Mutating a nanobody against a ComF family protein

The target is a ComF family protein from Oceanospirillaceae: MICGRCLKKPPAFDNCSAAFAYRFPLDQLIPRIKYRDSPADLGWLAEAMALELRGTSLPDVLIPVPLAPARLRRRGYNQAELLAARLGRHFSIPLDRHSLTKPRDTRHQMALAGAERRRNLKDAFRWEGTSYRHIALVDDVMTTGTTVNVIAALLKKSGIERVDVWVLARTPEPGD

The starting nanobody, numbered sequentially along its chain, is: EVQLVESGGGLVQAGGSLRLSCVASGITLSNNLNAWYRQPPGNERDWVATIFRERKLYADSVKGRFTVSRDNAKNTLYLQMNSLEPEDTATYYCWDLRYQIWGQGTLVTVSS

Predicted complex (target, then binder):
């Protein structure tokens, strides 16, 4: 088994906890809840996620993966922020929705080669937070982990000691 | 033992009705997401309906004809199927998100 994107280095994040595998039957169900129902229905997925995360090492703060400004205006909300808020209430962990931002949209990634794609994404995020020791990044679906890895590297460069990733679902790796 | 057991399938003429049941044992269905899927002969298993608390979602092909419900006291999920069509012929399966388990299925055959 060889994943070209995954073989060069260990990820910058310390751990990834996925509540579910993003495959049948959830790959049919999650999009129907996310895109056709109210934000309240997304909250149910957060509660299911919380049940699966019980017993994990708890961070000092939850930080949702930010949405680009144009997408936030079109959609009206950030799904990662809604998940993080619900998880924060469940576990009594504060939410920081302001220190990590995505100030601009990234260029169209399908036209870019792999190294160029990583560089484009690397410059897309900005950290203006201070001294957290242990952060959990929250997102809804993780595929390659490239986005969260770029963010984790930025956070580690800024002096954060531990960065965990909490996602609702991840695409299974080959051989899973 | 943890399991889901579907029942209520059978042969019915087009335009008829059936009510499917899915009884859970070893687990509790309340405060969870439950769903019905179906597998037509020779085809892949596909989503039919979902229930979560008071909210119900349906595939376009069954909206207005099928109703999903749950009786928490009986730990049972239901699918009321009305105005059945031959295209509804399939093995129907229930599924539970929390435990990620399937039932064994119950066959529904709709004759024209």
């Amino acid at each position: 088994m060889i994943c070209g994107r995954c073989l060069k280095k260990p990820p910058a994040f310390d751990n990834c906890s996925a509540a579910f595998a993003y495959r049948f039957p959830l790959d049919q169900l999650i999009p129907r809840i996310k895109y056709r129902d109210s934000p309240a229905d997304l909250g149910w997925l957060a509660e299911a996620m919380a049940l699966e995360l019980r017993g994990t090492s708890l961070p000092d703060v939850l930080i949702p993966v930010p949405l680009a400004p144009a997408r936030l205006r079109r959609r009206g909300y950030n799904q990662a922020e809604l998940l993080a808020a619900r998880l924060g209430r469940h576990f009594s962990i504060p939410l920081d929705r302001h220190s990590l931002t995505k100030p601009r949209d990234t260029r169209h990634q399908m036209a870019l080669a792999g190294a160029e794609r990583r560089r484009n994404l690397k410059d897309a995020f900005r950290w203006e937070g201070t001294s957290y020791r242990h952060i959990a990044l929250v997102d809804d679906v993780m595929t390659t982990g490239t986005t969260v890895n770029v963010i984790a590297a930025l956070l580690k460069k800024s002096g954060i000691e531990r960065v965990d990733v909490w996602v609702l679902a991840r695409t299974p790796e080959p051989g899973d | 033992e943890v399991q889901l057991v579907e029942s209520g399938g059978g042969l019915v003429q087009a335009g008829g009705s059936l009510r499917l049941s899915c009884v859970a044992s070893g687990i509790t269905l309340s405060n969870n997401l439950n769903a019905w899927y179906r597998q037509p002969p020779g085809n892949e298993r596909d989503w039919v309906a979902t229930i979560f608390r008071e909210r119900k979602l349906y595939a376009d092909s069954v909206k207005g004809r099928f109703t999903v419900s749950r009786d928490n006291a009986k730990n049972t999920l239901y699918l009321q199927m009305n105005s059945l069509e031959p295209e509804d012929t399939a093995t129907y399966y229930c599924w539970d998100l929390r435990y990620q388990i399937w039932g064994q299925g119950t066959l529904v055959t709709v004759s024209s």

All the structures and effects described here are a model's predictions, and none has been verified by experiment.

The first variant carries Trp95Leu, in the binder's CDR3 loop, and is predicted to bind less strongly than the starting design. Trp95 lies against Pro25, Leu26 and Leu29 on a target helix, whereas with leucine the model cannot place the binder reliably. Leucine is also hydrophobic, so what is missing is probably the broad surface of the tryptophan ring. The starting design remains the template, the best design so far and the base for the next mutation.

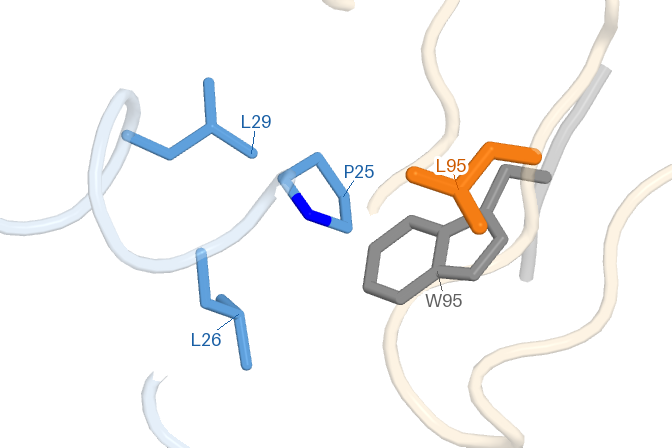
Trp95Leu beside target Pro25, Leu26 and Leu29, with the old side chain in gray, the new one in orange and the target's residues in blue. Each close-up shows one of several predicted models, with close polar atoms joined by dashes; the description keeps to bonds found in a majority of the models.

Asn31His, in CDR1, probably makes little difference to binding. The asparagine only grazes the target's Trp44, and the histidine finds no lasting partner. Elsewhere, binder Leu57 comes to rest against target Arg36, to no evident benefit. The template keeps Asn31.

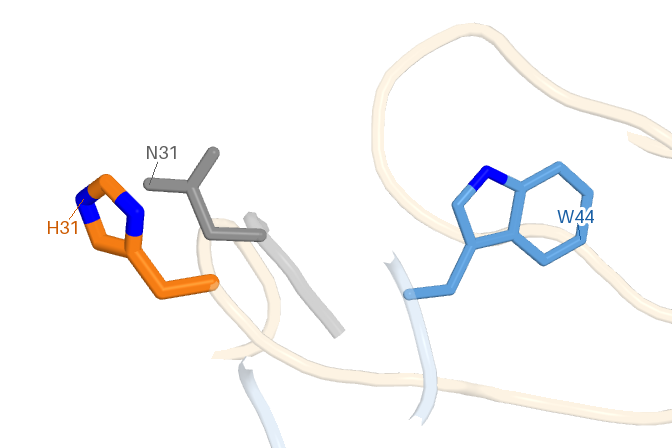
Asn31His, shown with target Trp44.

Predicted affinity for the Arg98Asn variant stays about the same. This CDR3 arginine brushes the target's Leu51, and the shorter asparagine has no consistent contact. Neither the length nor the charge seems to matter much here, and the mutation is not adopted.

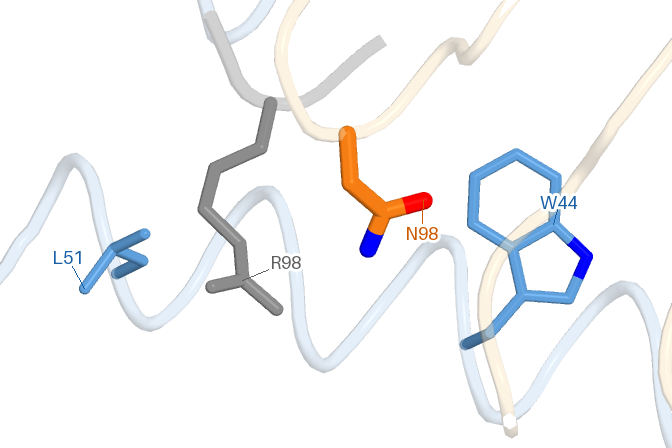
Arg98Asn, shown with target Trp44 and Leu51.

With Leu33Ile in CDR1 and Phe52Trp in CDR2, the binder's modelled hold on the target loosens. Both original residues lean on the target's Trp44, but the variant has no dependable placement from which to read new contacts. Isoleucine branches closer to the backbone than leucine, and tryptophan is bulkier than phenylalanine, so either could spoil the fit. Their effects cannot be separated, and both are dropped.

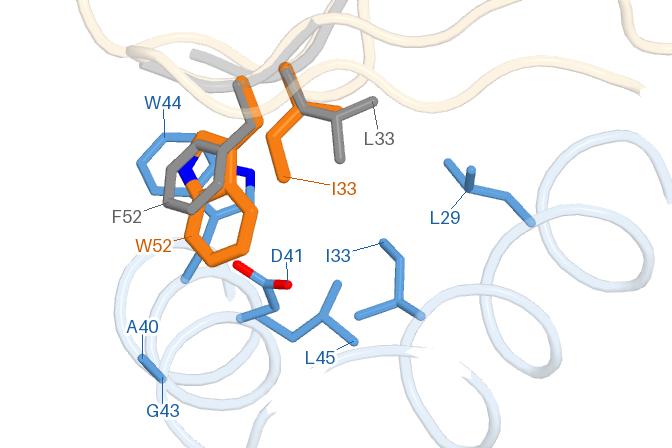
Leu33Ile and Phe52Trp laid onto the earlier design's pose, with target residues including Leu29, Ile33, Asp41 and Trp44.

The likely effect of Asn32Tyr, in CDR1, is that binding gets neither stronger nor weaker. Where the asparagine skims target Trp44, the tyrosine reaches target Ala48 and Leu51. Binder Arg53 also gains a salt bridge to target Glu47, but binder Arg98 ends up near the target's Arg54. Repulsion between those positive charges may cancel the gains. The template is unchanged.

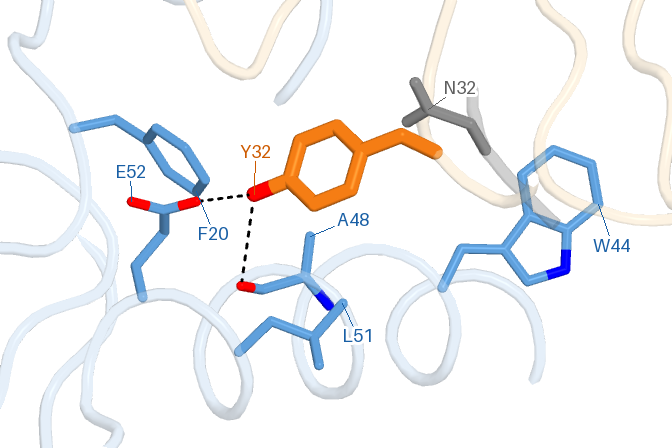
Asn32Tyr among target Phe20, Trp44, Ala48, Leu51 and Glu52.

The Phe52Ile variant is predicted to bind far more strongly than the template. The phenylalanine sits against the target's Trp44, while the isoleucine settles against the target's Ile33 and Asp41. The binder's framework contacts shift too: Tyr37 moves its hydrogen bond from the backbone of target Pro25 to target Gln28, Trp47 gives up its backbone hydrogen bond to that glutamine, and Thr50 leaves target Leu29. Such widespread changes suggest that the smaller, branched side chain lets the whole binder seat itself better. This variant becomes the template.

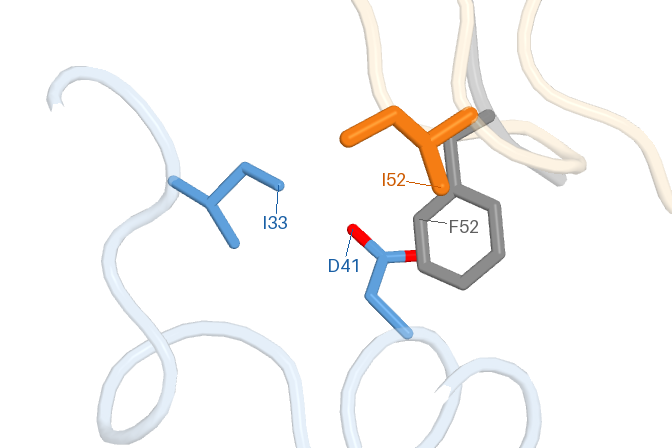
Phe52Ile beside target Ile33 and Asp41, with the old binder laid onto the new pose.

Glu54Gly, in CDR2, probably impairs binding. Neither residue keeps contact with the target, so direct interactions do not explain the loss. Glycine may make the loop too flexible, or the missing charge may matter. Binder Tyr37 regains its hydrogen bond to the backbone of target Pro25, hinting at a shift in seating. Glu54 stays.

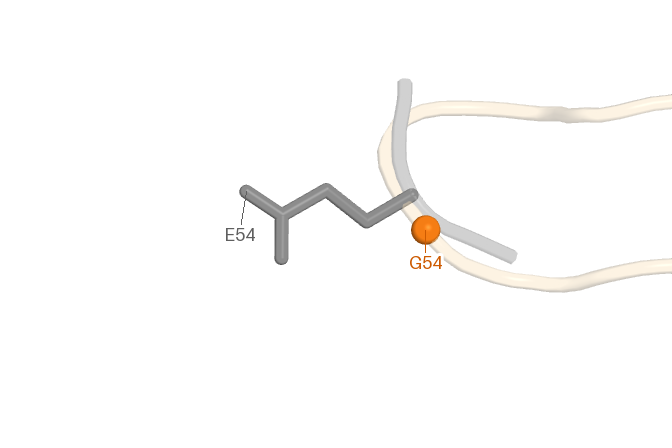
Glu54Gly, with no target residue near enough to be drawn.

Predicted affinity for the Asn32Arg variant goes down sharply. At binder position 32, old and new side chains alike only graze target Trp44, and binder Tyr37 again picks up the hydrogen bond to target Pro25's backbone. These contacts do not account for so large a drop. The template keeps its asparagine.

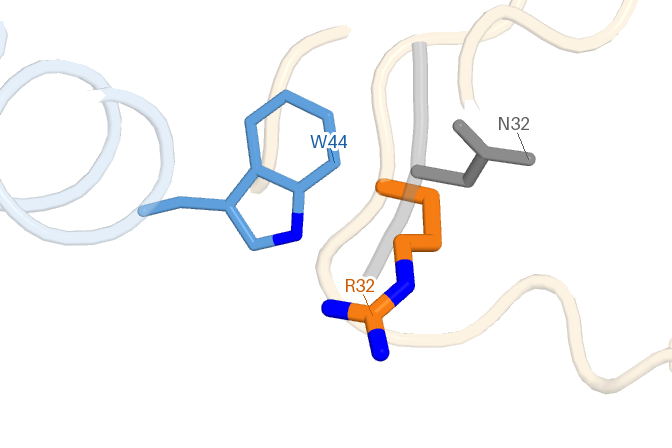
Asn32Arg, shown with target Trp44.

With Arg53Asn in CDR2 and Leu97Val in CDR3, the binder's hold is expected to tighten. Arg53 rests on the target's Trp44, which the asparagine hardly reaches. Leu97 touches target Phe20, Leu26 and Trp44, and valine keeps Phe20 and Leu26 while letting go of the tryptophan. Both mutations take bulk away from Trp44 and may relieve crowding, though this variant cannot show which matters more. Both enter the template.

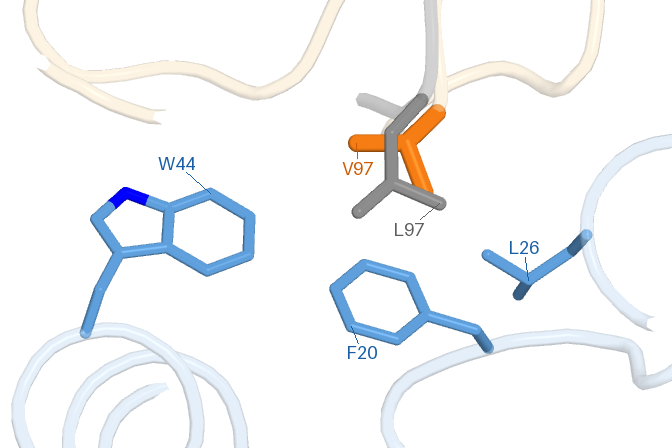
Leu97Val beside target Phe20, Leu26 and Trp44.

The effect of Asn53Ser together with Arg55Tyr, both in CDR2, is that predicted binding gets much weaker. Serine loses the faint contact with target Trp44. Tyrosine lies against target Ala40 but, being uncharged, cannot replace the arginine's salt bridge to target Asp41. The losses spread: binder Asn31 loses its backbone hydrogen bond to Trp44, binder Leu33 comes away from the same residue, and binder Ile52 parts from Asp41. The broken salt bridge is a plausible cause, although the serine may contribute. Neither mutation is kept.

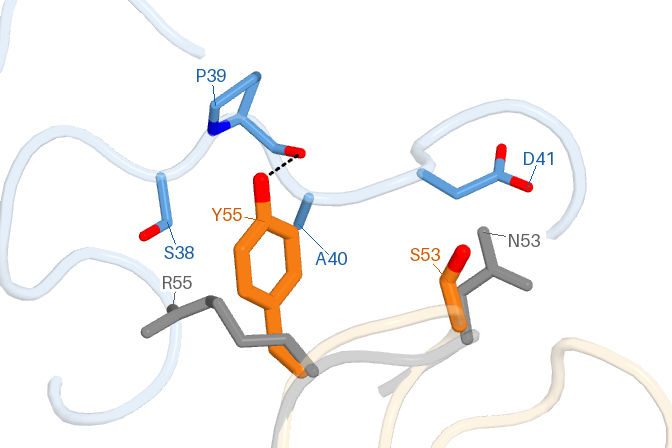
Arg55Tyr and Asn53Ser near target Ser38, Pro39, Ala40 and Asp41, with the old binder laid onto the new pose.

The Leu33Phe variant binds more strongly than the template in the model. The binder's leucine contacts only Trp44 of the target, whereas phenylalanine also reaches the target's Leu26, Leu29, Ile33 and Leu45. The larger ring appears to fill a hydrophobic hollow that leucine leaves partly empty. Around it, binder Tyr37, Arg45 and Ile52 gain contact with target Leu29, Phe24 and Ile33, respectively. Phe33 joins the template.

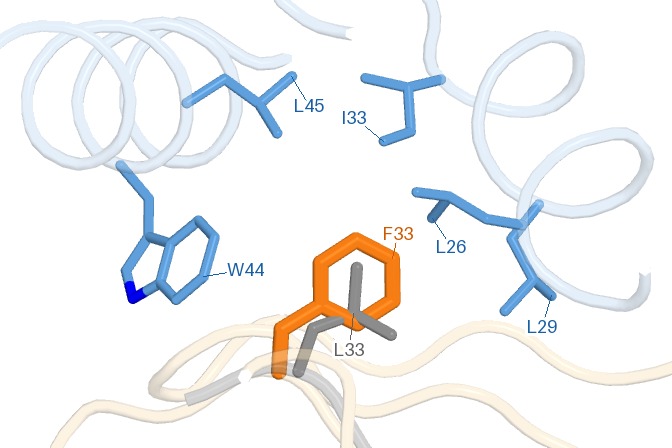
Leu33Phe among target Leu26, Leu29, Ile33, Trp44 and Leu45.

Val97Leu, which restores the original CDR3 residue, probably impairs binding. Leucine keeps valine's contacts with target Phe20 and Leu26 and reaches Trp44 again, but binder Phe33 loses target Leu26 and binder Tyr37 loses target Leu29. The longer side chain seems to gain its contact at its neighbors' expense. Because it changes alone here, position 97 shows a preference of its own for valine, at least alongside Phe33. Val97 stays.

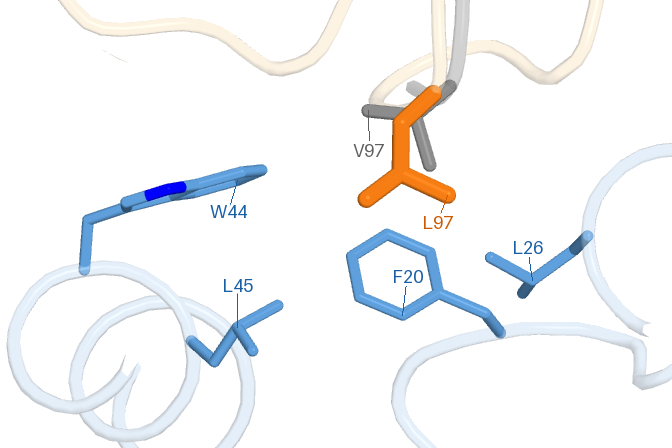
Val97Leu beside target Phe20, Leu26, Trp44 and Leu45.

Predicted affinity for Glu54Gly, now made on the updated template, falls steeply. Once more, neither residue has a stable contact with the target. Binder Asn53 moves against target Ala40, while binder Arg55 fits less snugly against target Asp41 and binder Tyr37 loses target Leu29. Changes on both sides of the glycine support the idea that Glu54 helps hold CDR2 in shape, and it is retained.

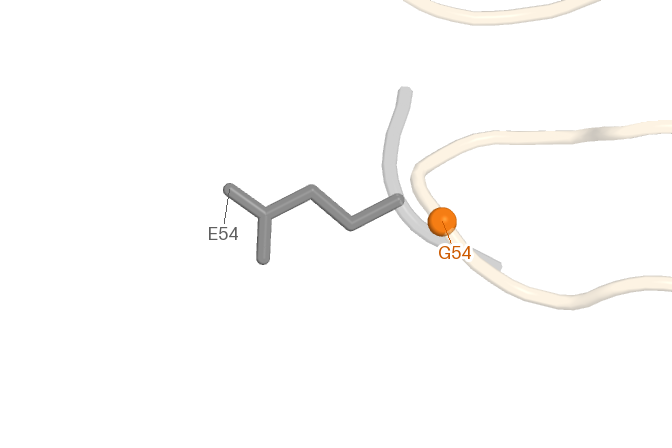
Glu54Gly in close-up, with no target residue within drawing range.

With Asn32Asp, the computed hold on the target loosens greatly. Aspartate is nearly the same shape as asparagine and makes the same glancing contact with target Trp44. Binder Arg55 gains contact with target Ser38 and binder Tyr37 loses target Leu29, which hardly explains the size of the effect. The added charge, or the loss of an amide that can donate hydrogen bonds, may unsettle CDR1. The mutation is discarded.

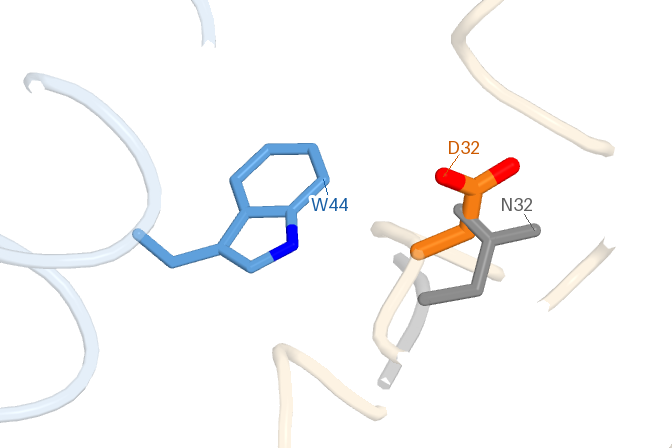
Asn32Asp, shown with target Trp44.

The likely effect of pairing Asn32Asp with Arg55Ser is that binding gets much weaker than the template's. Binder position 32 still only skims target Trp44. Arg55 hydrogen bonds to target Ser38 and lies against target Asp41 in a salt bridge; serine hydrogen bonds to both but offers no opposite charge. Since Asn32Asp is very costly alone, the serine's share is unknown. Neither is carried forward.

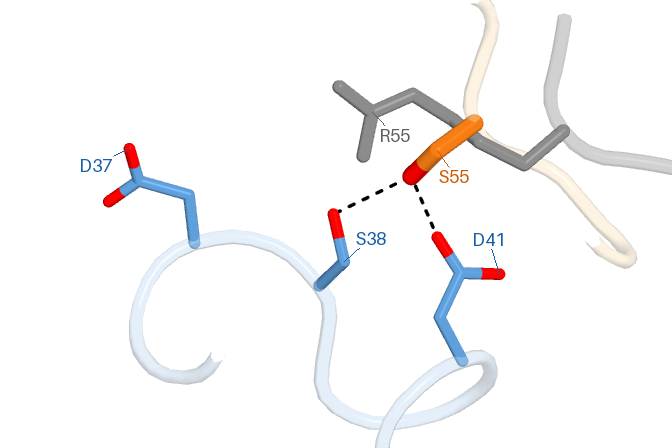
Arg55Ser beside target Asp37, Ser38 and Asp41.

The variant combining Glu54Gly and Val97Leu is predicted to bind far less strongly than the template. Position 54 stays clear of the target, and leucine again adds target Trp44 to valine's contacts with Phe20 and Leu26. Binder Phe33 loses target Leu26, and binder Arg55 sits less closely against target Asp41. Each loss echoes one of the single mutations, so neither appears to rescue the other, and the template stands.

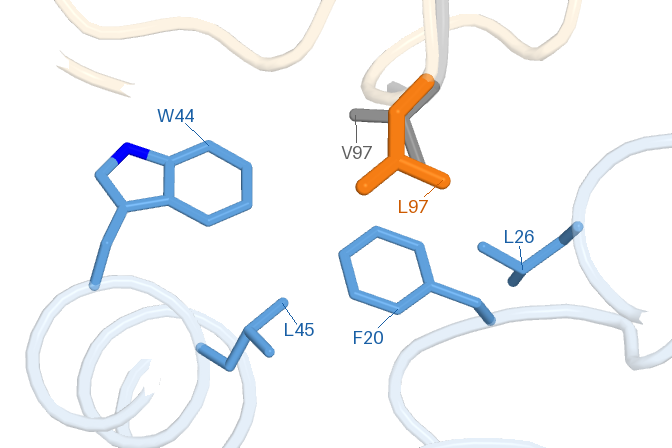
Val97Leu among target Phe20, Leu26, Trp44 and Leu45.

The best design overall carries Leu33Phe, Phe52Ile, Arg53Asn and Leu97Val. It is predicted to bind far more strongly than the starting nanobody, and its interface is modelled with confidence.

Its sequence is: EVQLVESGGGLVQAGGSLRLSCVASGITLSNNFNAWYRQPPGNERDWVATIINERKLYADSVKGRFTVSRDNAKNTLYLQMNSLEPEDTATYYCWDVRYQIWGQGTLVTVSS

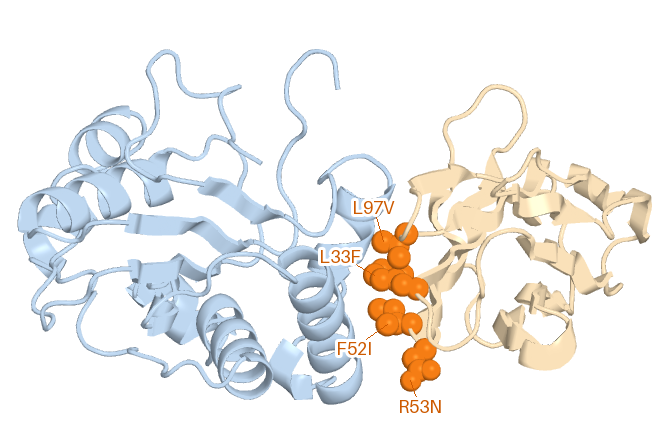
The final complex, with the target in pale blue, the binder in pale orange and the side chains that differ from the start as orange spheres.

For this target, the predictions favor a binder that covers the hydrophobic surface formed by Phe20, Phe24, Pro25, Leu26, Leu29, Ile33, Trp44 and Leu45 with side chains of well-matched size. That means large aromatics at binder positions 33 and 95, phenylalanine and tryptophan, and compact branched residues at 52 and 97, isoleucine and valine. The binder's framework extends the cover through Tyr37, Arg45, Trp47 and Trp102, although none of these is tested by mutation.

Polar contacts complete the modelled interface. Binder Arg55 pairs with target Asp41 and hydrogen bonds to Ser38, so a long, positive side chain looks worth keeping there, though it is never changed alone. Further hydrogen bonds link binder Tyr37 to target Gln28, the backbone of binder Asn31 to target Trp44, and binder Gln100 to the backbone of target Ala21.

On the binder, the predictions argue against leucine at 95 or 97, a bulky aromatic at 52, glycine at 54, and arginine or aspartate at 32, where neutral asparagine and tyrosine fare about equally. They favor filling the hollow beside the target's Trp44 without crowding it, and preserving the loop residues that seem to support that fit even though they scarcely touch the target.